# Substitutions in a minibinder against a ferritin/DPS domain protein

A helical leucine lies at the heart of the binding site on this target, a ferritin/DPS domain-containing protein from Pseudomonadota. Facing it was a helical minibinder of 67 residues.

Target sequence: MGSAKRFRSAPECYASALAIEHEAARRYREFAELLEDHGDRRTAALLRELAHFQEERVAALLTRSKGLALPQLEAWRYSWIDDAPPDKVAHELVYHLMTPHDALAIALGAERRAAAFFRQVGADAEDAGLARLAAEIVEEDEHQIARIEEAIARVPRPFRYGEDYEAFVMC

Starting binder: PTLYELIEMYIRDKKRMSRSDRESLLRSLEVEHKKLKAKGNKTESDRAVIVAGENLIGYVREWLKRN

Backbone model:
Amino acid sequence: MGSAKRFRSAPECYASALAIEHEAARRYREFAELLEDHGDRRTAALLRELAHFQEERVAALLTRSKGLALPQLEAWRYSWIDDAPPDKVAHELVYHLMTPHDALAIALGAERRAAAFFRQVGADAEDAGLARLAAEIVEEDEHQIARIEEAIARVPRPFRYGEDYEAFVMC
Amino acid sequence: PTLYELIEMYIRDKKRMSRSDRESLLRSLEVEHKKLKAKGNKTESDRAVIVAGENLIGYVREWLKRN
Repeated sequence: MGSAKRFRSAPECYASALAIEHEAARRYREFAELLEDHGDRRTAALLRELAHFQEERVAALLTRSKGLALPQLEAWRYSWIDDAPPDKVAHELVYHLMTPHDALAIALGAERRAAAFFRQVGADAEDAGLARLAAEIVEEDEHQIARIEEAIARVPRPFRYGEDYEAFVMC
Repeated sequence: PTLYELIEMYIRDKKRMSRSDRESLLRSLEVEHKKLKAKGNKTESDRAVIVAGENLIGYVREWLKRN
């Protein structure tokens, strides 16, 4: 009997949240380093603050899941945040020359995907405890989304339109 | 040189680049960026290089404005 794609247990939900939030914290600290290397101390400090919030969430999830047997997740199940394109050279160029807006847009997309994932977990949940856990994770994701949206409004937007940028950043 | 090669040259040499070097680089970046944007049947690599080129053009313009 294969598991339905719609069902998640509380241990699976904790494991997914921990993996996603830990990777987000690591990624935001990496973006902060890249931006500081270009002399953007203000946005770097903001990304370190976002990373700090993610780290606090990881700690809280670890405490709440203490004693649970958390499943080991396959890399493919949560690597969607960290999927590199097949052309790794082009990917490195974008990272080297990341603007404040680029970093925040990548973060925003990742947070929105995480919120959508846990929203679906909550919608599919047959267990009330799982539904509450998923809703709490979504609420925290929405707080991060709001912080990032406010931050994006304050940074210079590169004057570039079109599919080239949006397709790259949002995939 | 291609847009990709111009970007690599900047990353390698930026600490030693004079104002004149940056002005020359900016002209070359603008030419090669426009050429790549006009290309038909762009690969994902092309799209990434276009984004990196736009970012670099912006950084070089800001440096020239400030200095």

All structures and effects on binding here were computed, not measured. Each trial made substitutions in the binder and was compared with the running best, initially the starting design.

## Trial 1: N55→S

Consider N55→S, which was predicted to weaken binding greatly. On the binder's third helix, N55 had hydrogen-bonded to the target's D102, R160 and L97 backbone while resting against L97 and T99. The variant had no reliable pose, perhaps because serine is too short to span those partners. N55 stayed.

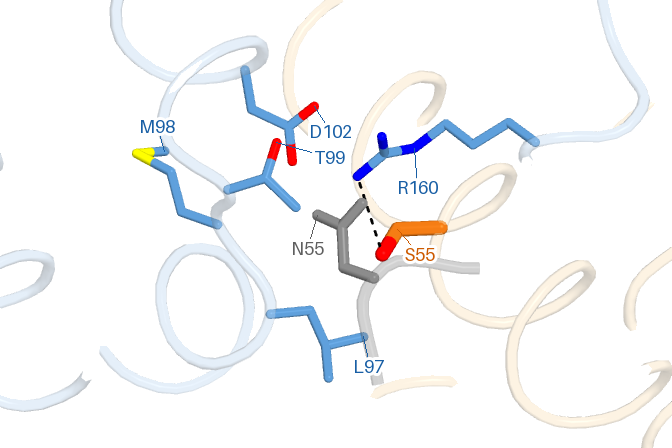
N55→S near target L97, D102 and R160, with the old side chain gray, the new one orange and target residues blue. The close-ups each come from a single predicted structure, whose polar contacts are dashed; some don't hold up in repeat predictions, and the text doesn't count them.

## Trial 2: A52→W and N55→R

Given A52→W and N55→R, the binder was predicted to hold far more loosely. Small A52 had fitted against target L93, a turn from binder N55. The variant could not be placed confidently and was dropped. Tryptophan may have crowded the interface, or arginine disrupted the hydrogen bonds.

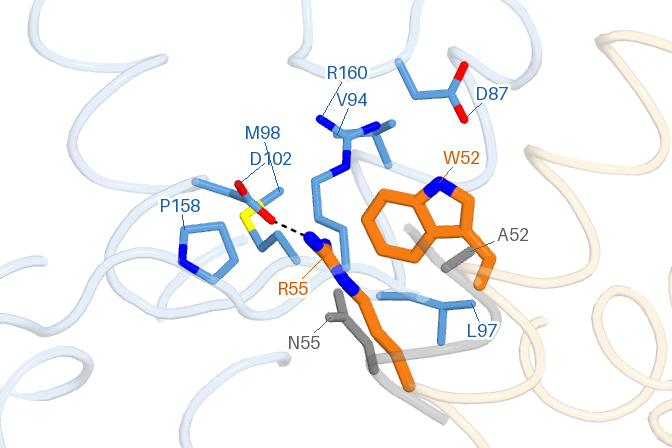
A52→W and N55→R near target V94, L97, D102 and R160.

## Trial 3: V51→S and L56→K

What V51→S with L56→K did to predicted binding was reduce it sharply. On helix 3, V51 had touched target V94 and Y165, and L56 had met target L97. Polar side chains probably suited these greasy surfaces poorly. No dependable pose emerged, and neither substitution was kept.

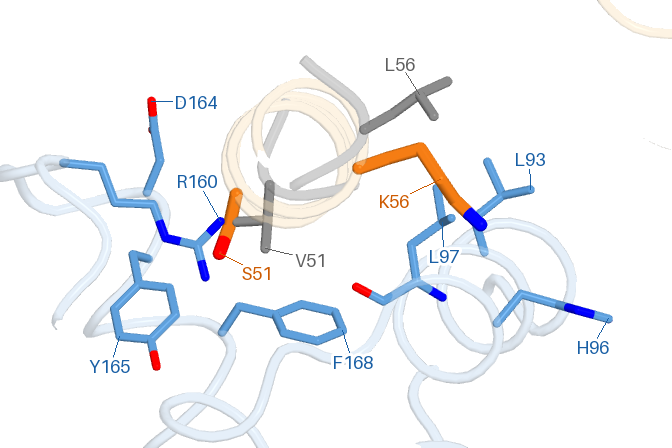
V51→S and L56→K overlaid on the earlier pose, near target L93, L97 and Y165.

## Trial 4: K14→R and E54→K

With K14→R and E54→K, the modelled complex seemed more loosely bound. K14, on helix 1, had grazed target D37 and H38, while E54, on helix 3, had formed a salt bridge with target R160. Lysine might repel that arginine, but the pose was uncertain and neither change was isolated. Both were discarded.

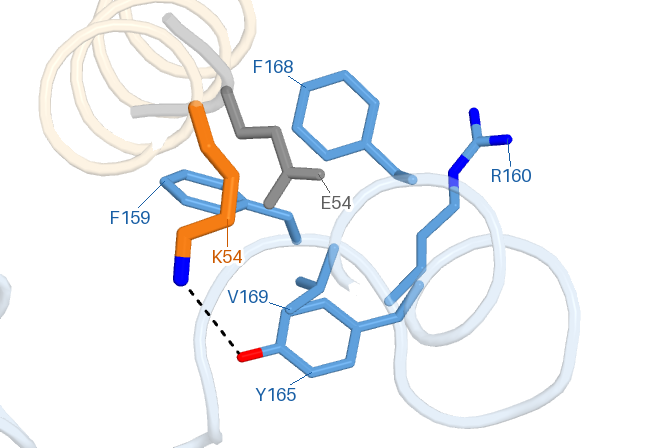
E54→K near target F159, R160 and Y165.

## Trial 5: Y4→L and N55→E

Modelling Y4→L with N55→E suggested much poorer binding. Y4, early in helix 1, had lain against target V89 and L93. Glutamate at binder position 55 lacks asparagine's hydrogen-bond donor and would bring negative charge near target D102, a plausible cause. The pair gave no trustworthy pose and was dropped.

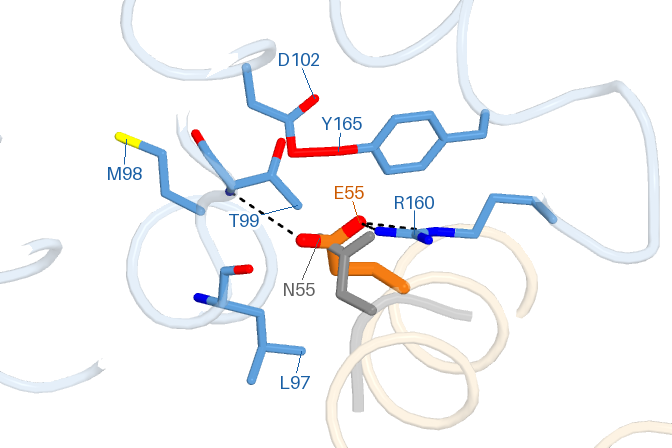
N55→E near target L97, T99, D102 and R160.

## Trial 6: Y4→I and R47→K

Y4→I and R47→K made the binder's predicted affinity about the same, and were not adopted. I4 kept contact with target L93 but not V89. On helix 3, K47 lost the arginine's salt bridge to target D164, suggesting that this bridge was dispensable.

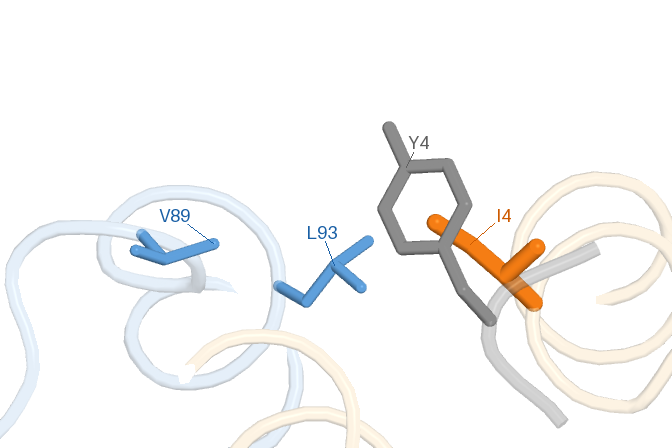
Y4→I beside target V89 and L93.

## Trial 7: S45→Y and N55→F

Consider S45→Y with N55→F, which greatly worsened computed binding. S45, early in helix 3, had hydrogen-bonded to target D87. Both substitutions put rings where compact polar groups had been, and phenylalanine cannot reproduce the asparagine's side-chain hydrogen bonds. No clear pose showed which mattered more, and the starting design remained the running best.

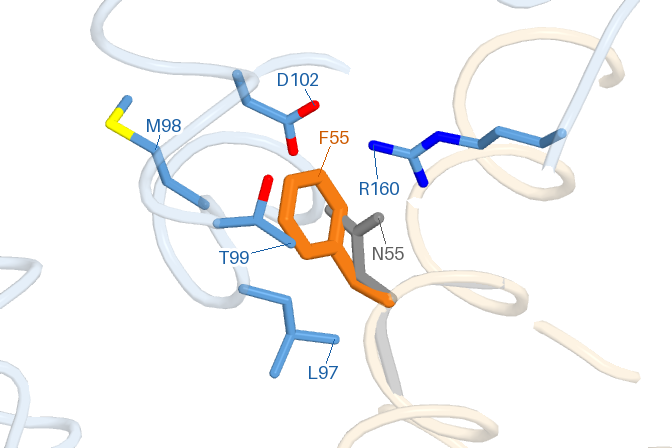
N55→F overlaid on the earlier pose, near target L97, D102 and R160.

## Trial 8: I7→L and I57→L

Carrying I7→L and I57→L, the binder was predicted to hold more tightly and became the running best. On helix 1, L7 met target L93 as isoleucine had; position 57, on helix 3, made no steady contact either way.

Elsewhere, binder Y10 gained contact with target L97, and binder I11 with L93 and L97, while the salt bridges to target D164 and R160 and a contact with A90 disappeared. Helix 1 may have settled better onto the hydrophobic patch, though neither substitution can be credited alone.

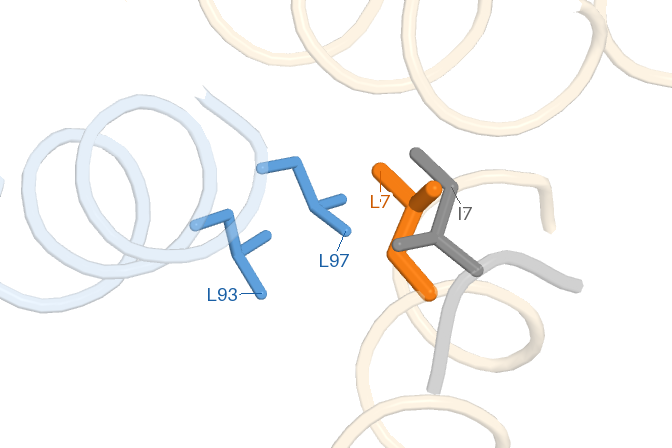
I7→L beside target L93 and L97.

## Trial 9: L7→Q

The effect of L7→Q was to reduce predicted binding, so L7 stayed. Q7 reached both target L93 and L97, and binder Y10 gained a hydrogen bond to target H38. However, binder I11 left L93, and binder K14 lost a salt bridge to target D37. A polar amide is probably costly to bury against leucines, even when it touches them.

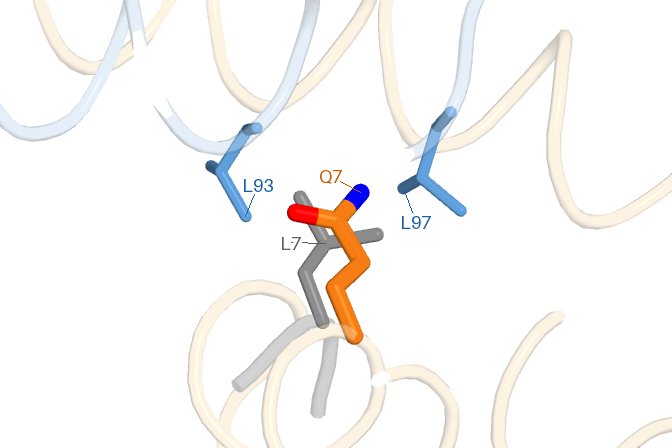
L7→Q beside target L93 and L97.

## Trial 10: A48→M and V49→W

With A48→M and V49→W, the modelled complex seemed far more loosely bound. Both original helix 3 residues had only brushed target A90, with A48 also near target V94. The larger pair may have exceeded the available room. It yielded no reliable pose and was set aside.

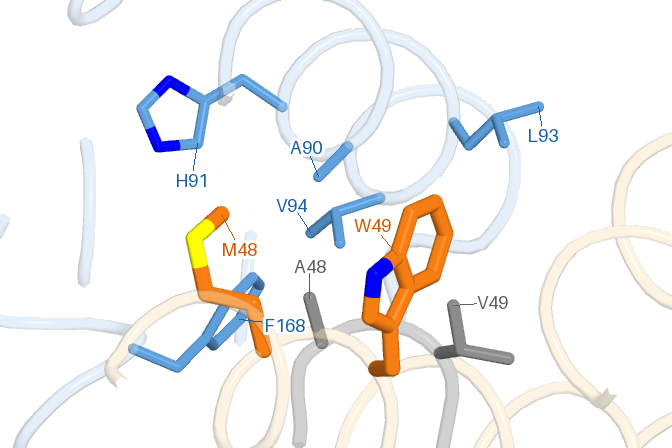
A48→M and V49→W near target A90, L93 and V94.

## Trial 11: K37→L and K42→V

Modelling K37→L with K42→V suggested essentially unchanged binding. The binder's loop residue K42 had hydrogen-bonded to target Y161 and leaned on it. Valine lost this, but L37 on helix 2 picked up Y161, where lysine had only grazed target F159. Binder E54 also regained its salt bridge. Gains and losses may have cancelled, and neither substitution was kept.

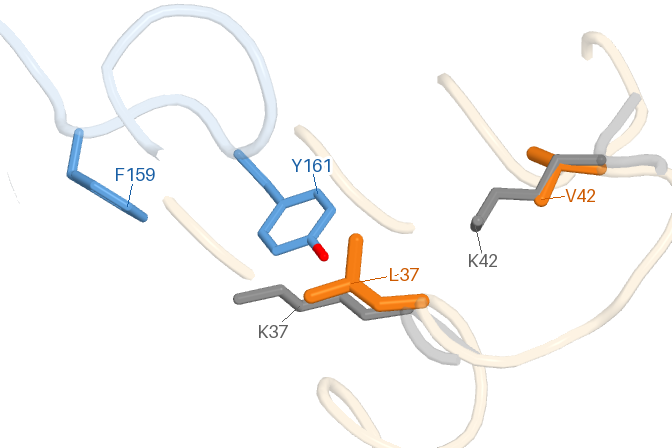
K37→L and K42→V near target F159 and Y161.

## Trial 12: E54→V

E54→V made the binder no stronger or weaker in the prediction, and was not retained. Glutamate had rested against target F159 and R160; valine touched both and added Y161. Extra contacts along this target loop apparently brought little benefit.

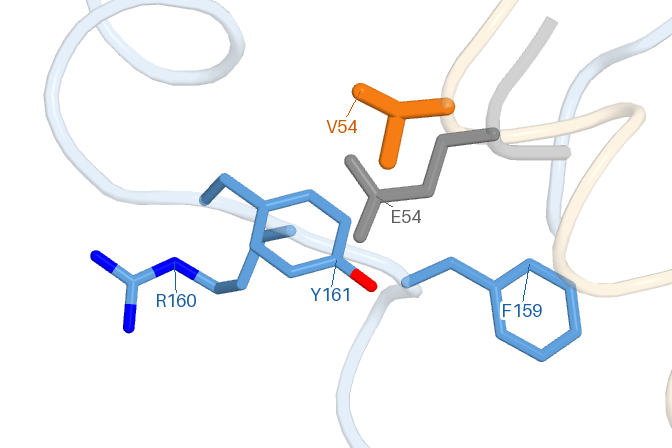
E54→V beside target F159, R160 and Y161.

## Trial 13: E8→Q and A48→Q

Consider E8→Q with A48→Q, which improved predicted binding and gave a new running best. On helix 1, Q8 only skimmed target V89 and L93, as glutamate had, while Q48 settled against target A90, which alanine had hardly reached. Either closer packing or removing a charge beside hydrophobic residues could have helped.

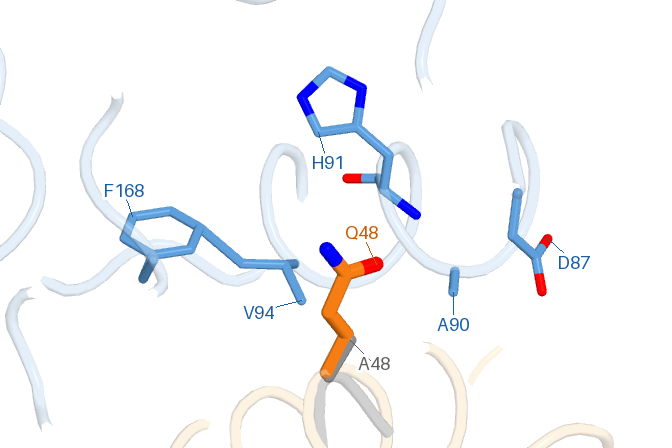
A48→Q near target D87, A90 and V94.

## Trial 14: K14→L and Y59→A

Given K14→L and Y59→A, the binder was expected to hold far more loosely. K14 had lightly touched target D37 and H38. Y59, on helix 3, had lain against target H38 and hydrogen-bonded to the target's M98 backbone. Losing that ring and hydroxyl seems the likelier cause, although the pair gave no dependable pose. Both were rejected.

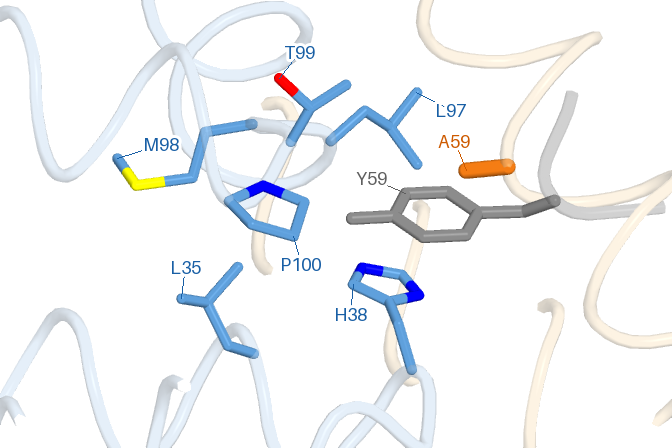
Y59→A overlaid on the earlier pose, near target H38, L97 and M98.

## Trial 15: Y4→K

What Y4→K did to computed binding was improve it, and the variant became the running best. Lysine gave up tyrosine's contact with target L93, kept V89 and formed a salt bridge with target D87. Binder Q8 now lay against L93. Lysine probably suited this edge of the patch by offering both a hydrocarbon stem and a charged tip.

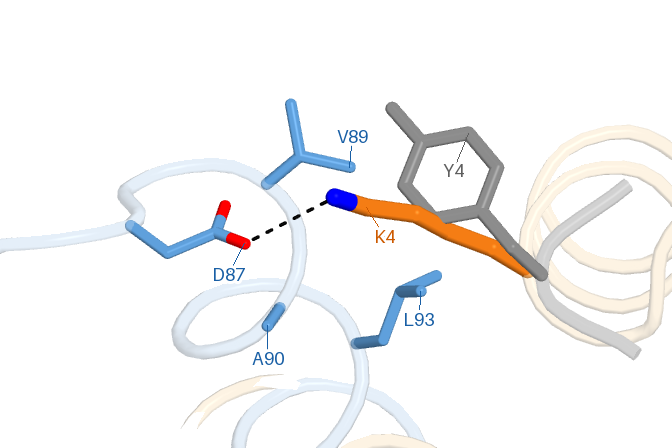
Y4→K near target D87, V89 and L93.

## Trial 16: V49→I and A52→V

With V49→I and A52→V, the predicted complex seemed much more loosely bound. I49 pressed against target A90 and L93, while position 52 moved from target L93 and V94 to V94, L97 and M98. The pose shifted: binder Y10 and N55 lost their packing against target L97, and binder Q48 left A90. Even modest added bulk may have levered helix 3 out of place. The pair was dropped.

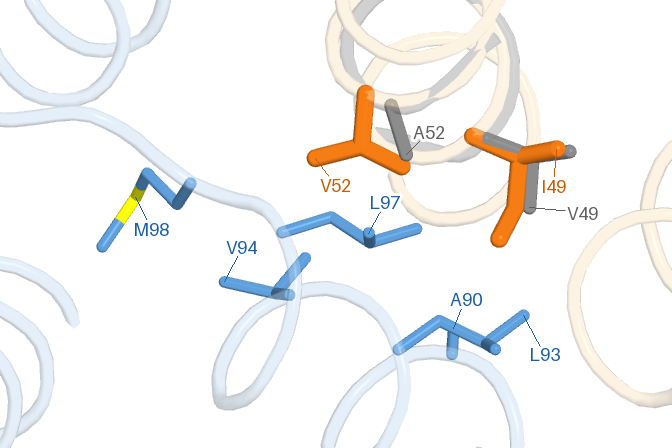
V49→I and A52→V near target A90, L93, V94 and L97, with the old binder overlaid on the new pose.

## Trial 17: K4→P and K14→P

Modelling K4→P with K14→P suggested far poorer binding. In the running best, these lysines formed salt bridges with target D87 and D37, respectively. Proline removes the charge and, lacking a backbone hydrogen-bond donor, may also have distorted helix 1. No reliable pose emerged, and both lysines stayed.

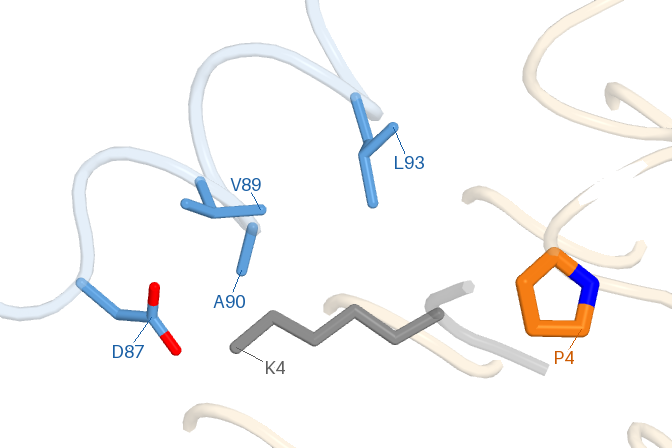
K4→P overlaid on the earlier pose, near target D87 and V89.

## Trial 18: E54→S

E54→S made little difference to predicted binding and was not kept. Serine scarcely reached target F159, where glutamate had rested, and binder V51 lost contact with target Y165. Neither contact appeared essential.

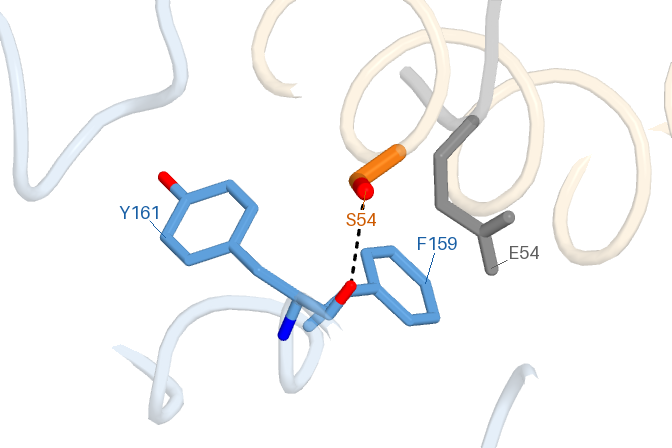
E54→S near target F159 and Y161.

## Trial 19: E54→T

Consider E54→T, which left computed binding about the same. Threonine touched target R160 instead of F159, which binder Y59 picked up. The position again seemed tolerant of a neutral side chain, and E54 stayed.

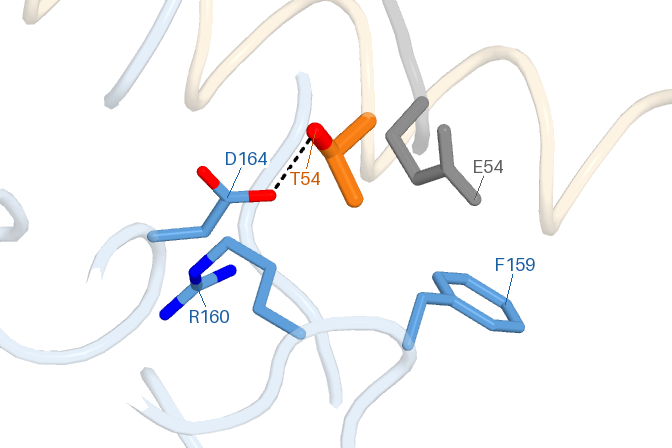
E54→T near target F159, R160 and D164.

## The overall best design

The best design came from trial 15 and carried Y4→K, I7→L, E8→Q, A48→Q and I57→L. It was predicted to bind far better than the start, with a confidently modelled interface.

Final binder: PTLKELLQMYIRDKKRMSRSDRESLLRSLEVEHKKLKAKGNKTESDRQVIVAGENLLGYVREWLKRN

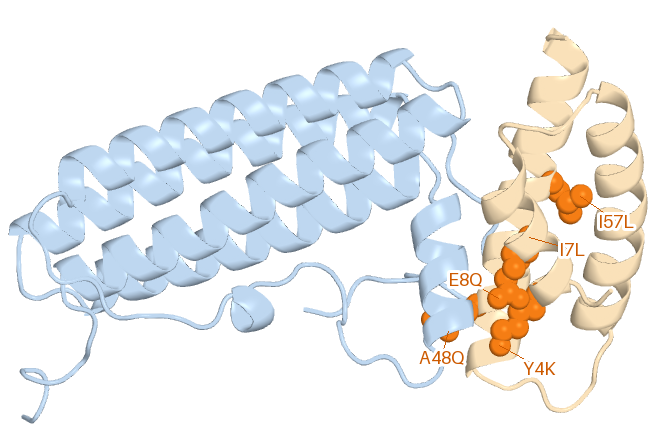
The final complex, with the target pale blue, the binder pale orange and side chains that differ from the start as orange spheres.

## What this target wants from a binder

The predictions favor covering target L93, V94 and L97 with nonpolar surfaces, supplied here by binder L7, Y10, I11, A52 and L56. They also favor asparagine at binder position 55, bonding to target D102 and the L97 backbone: every variant lacking it fared far worse. Binder Y59 and V51 appear worth keeping, though they were changed only in pairs.

At the rim, the predictions favor lysine at binder position 4, opposite target D87, and glutamines at 8 and 48 taken together. Position 54 accepted glutamate, valine, serine or threonine. They argue against glutamine at 7 and, on paired evidence, against added bulk at 49 and 52, polar residues at 51 and 56, lysine at 54 and prolines in helix 1.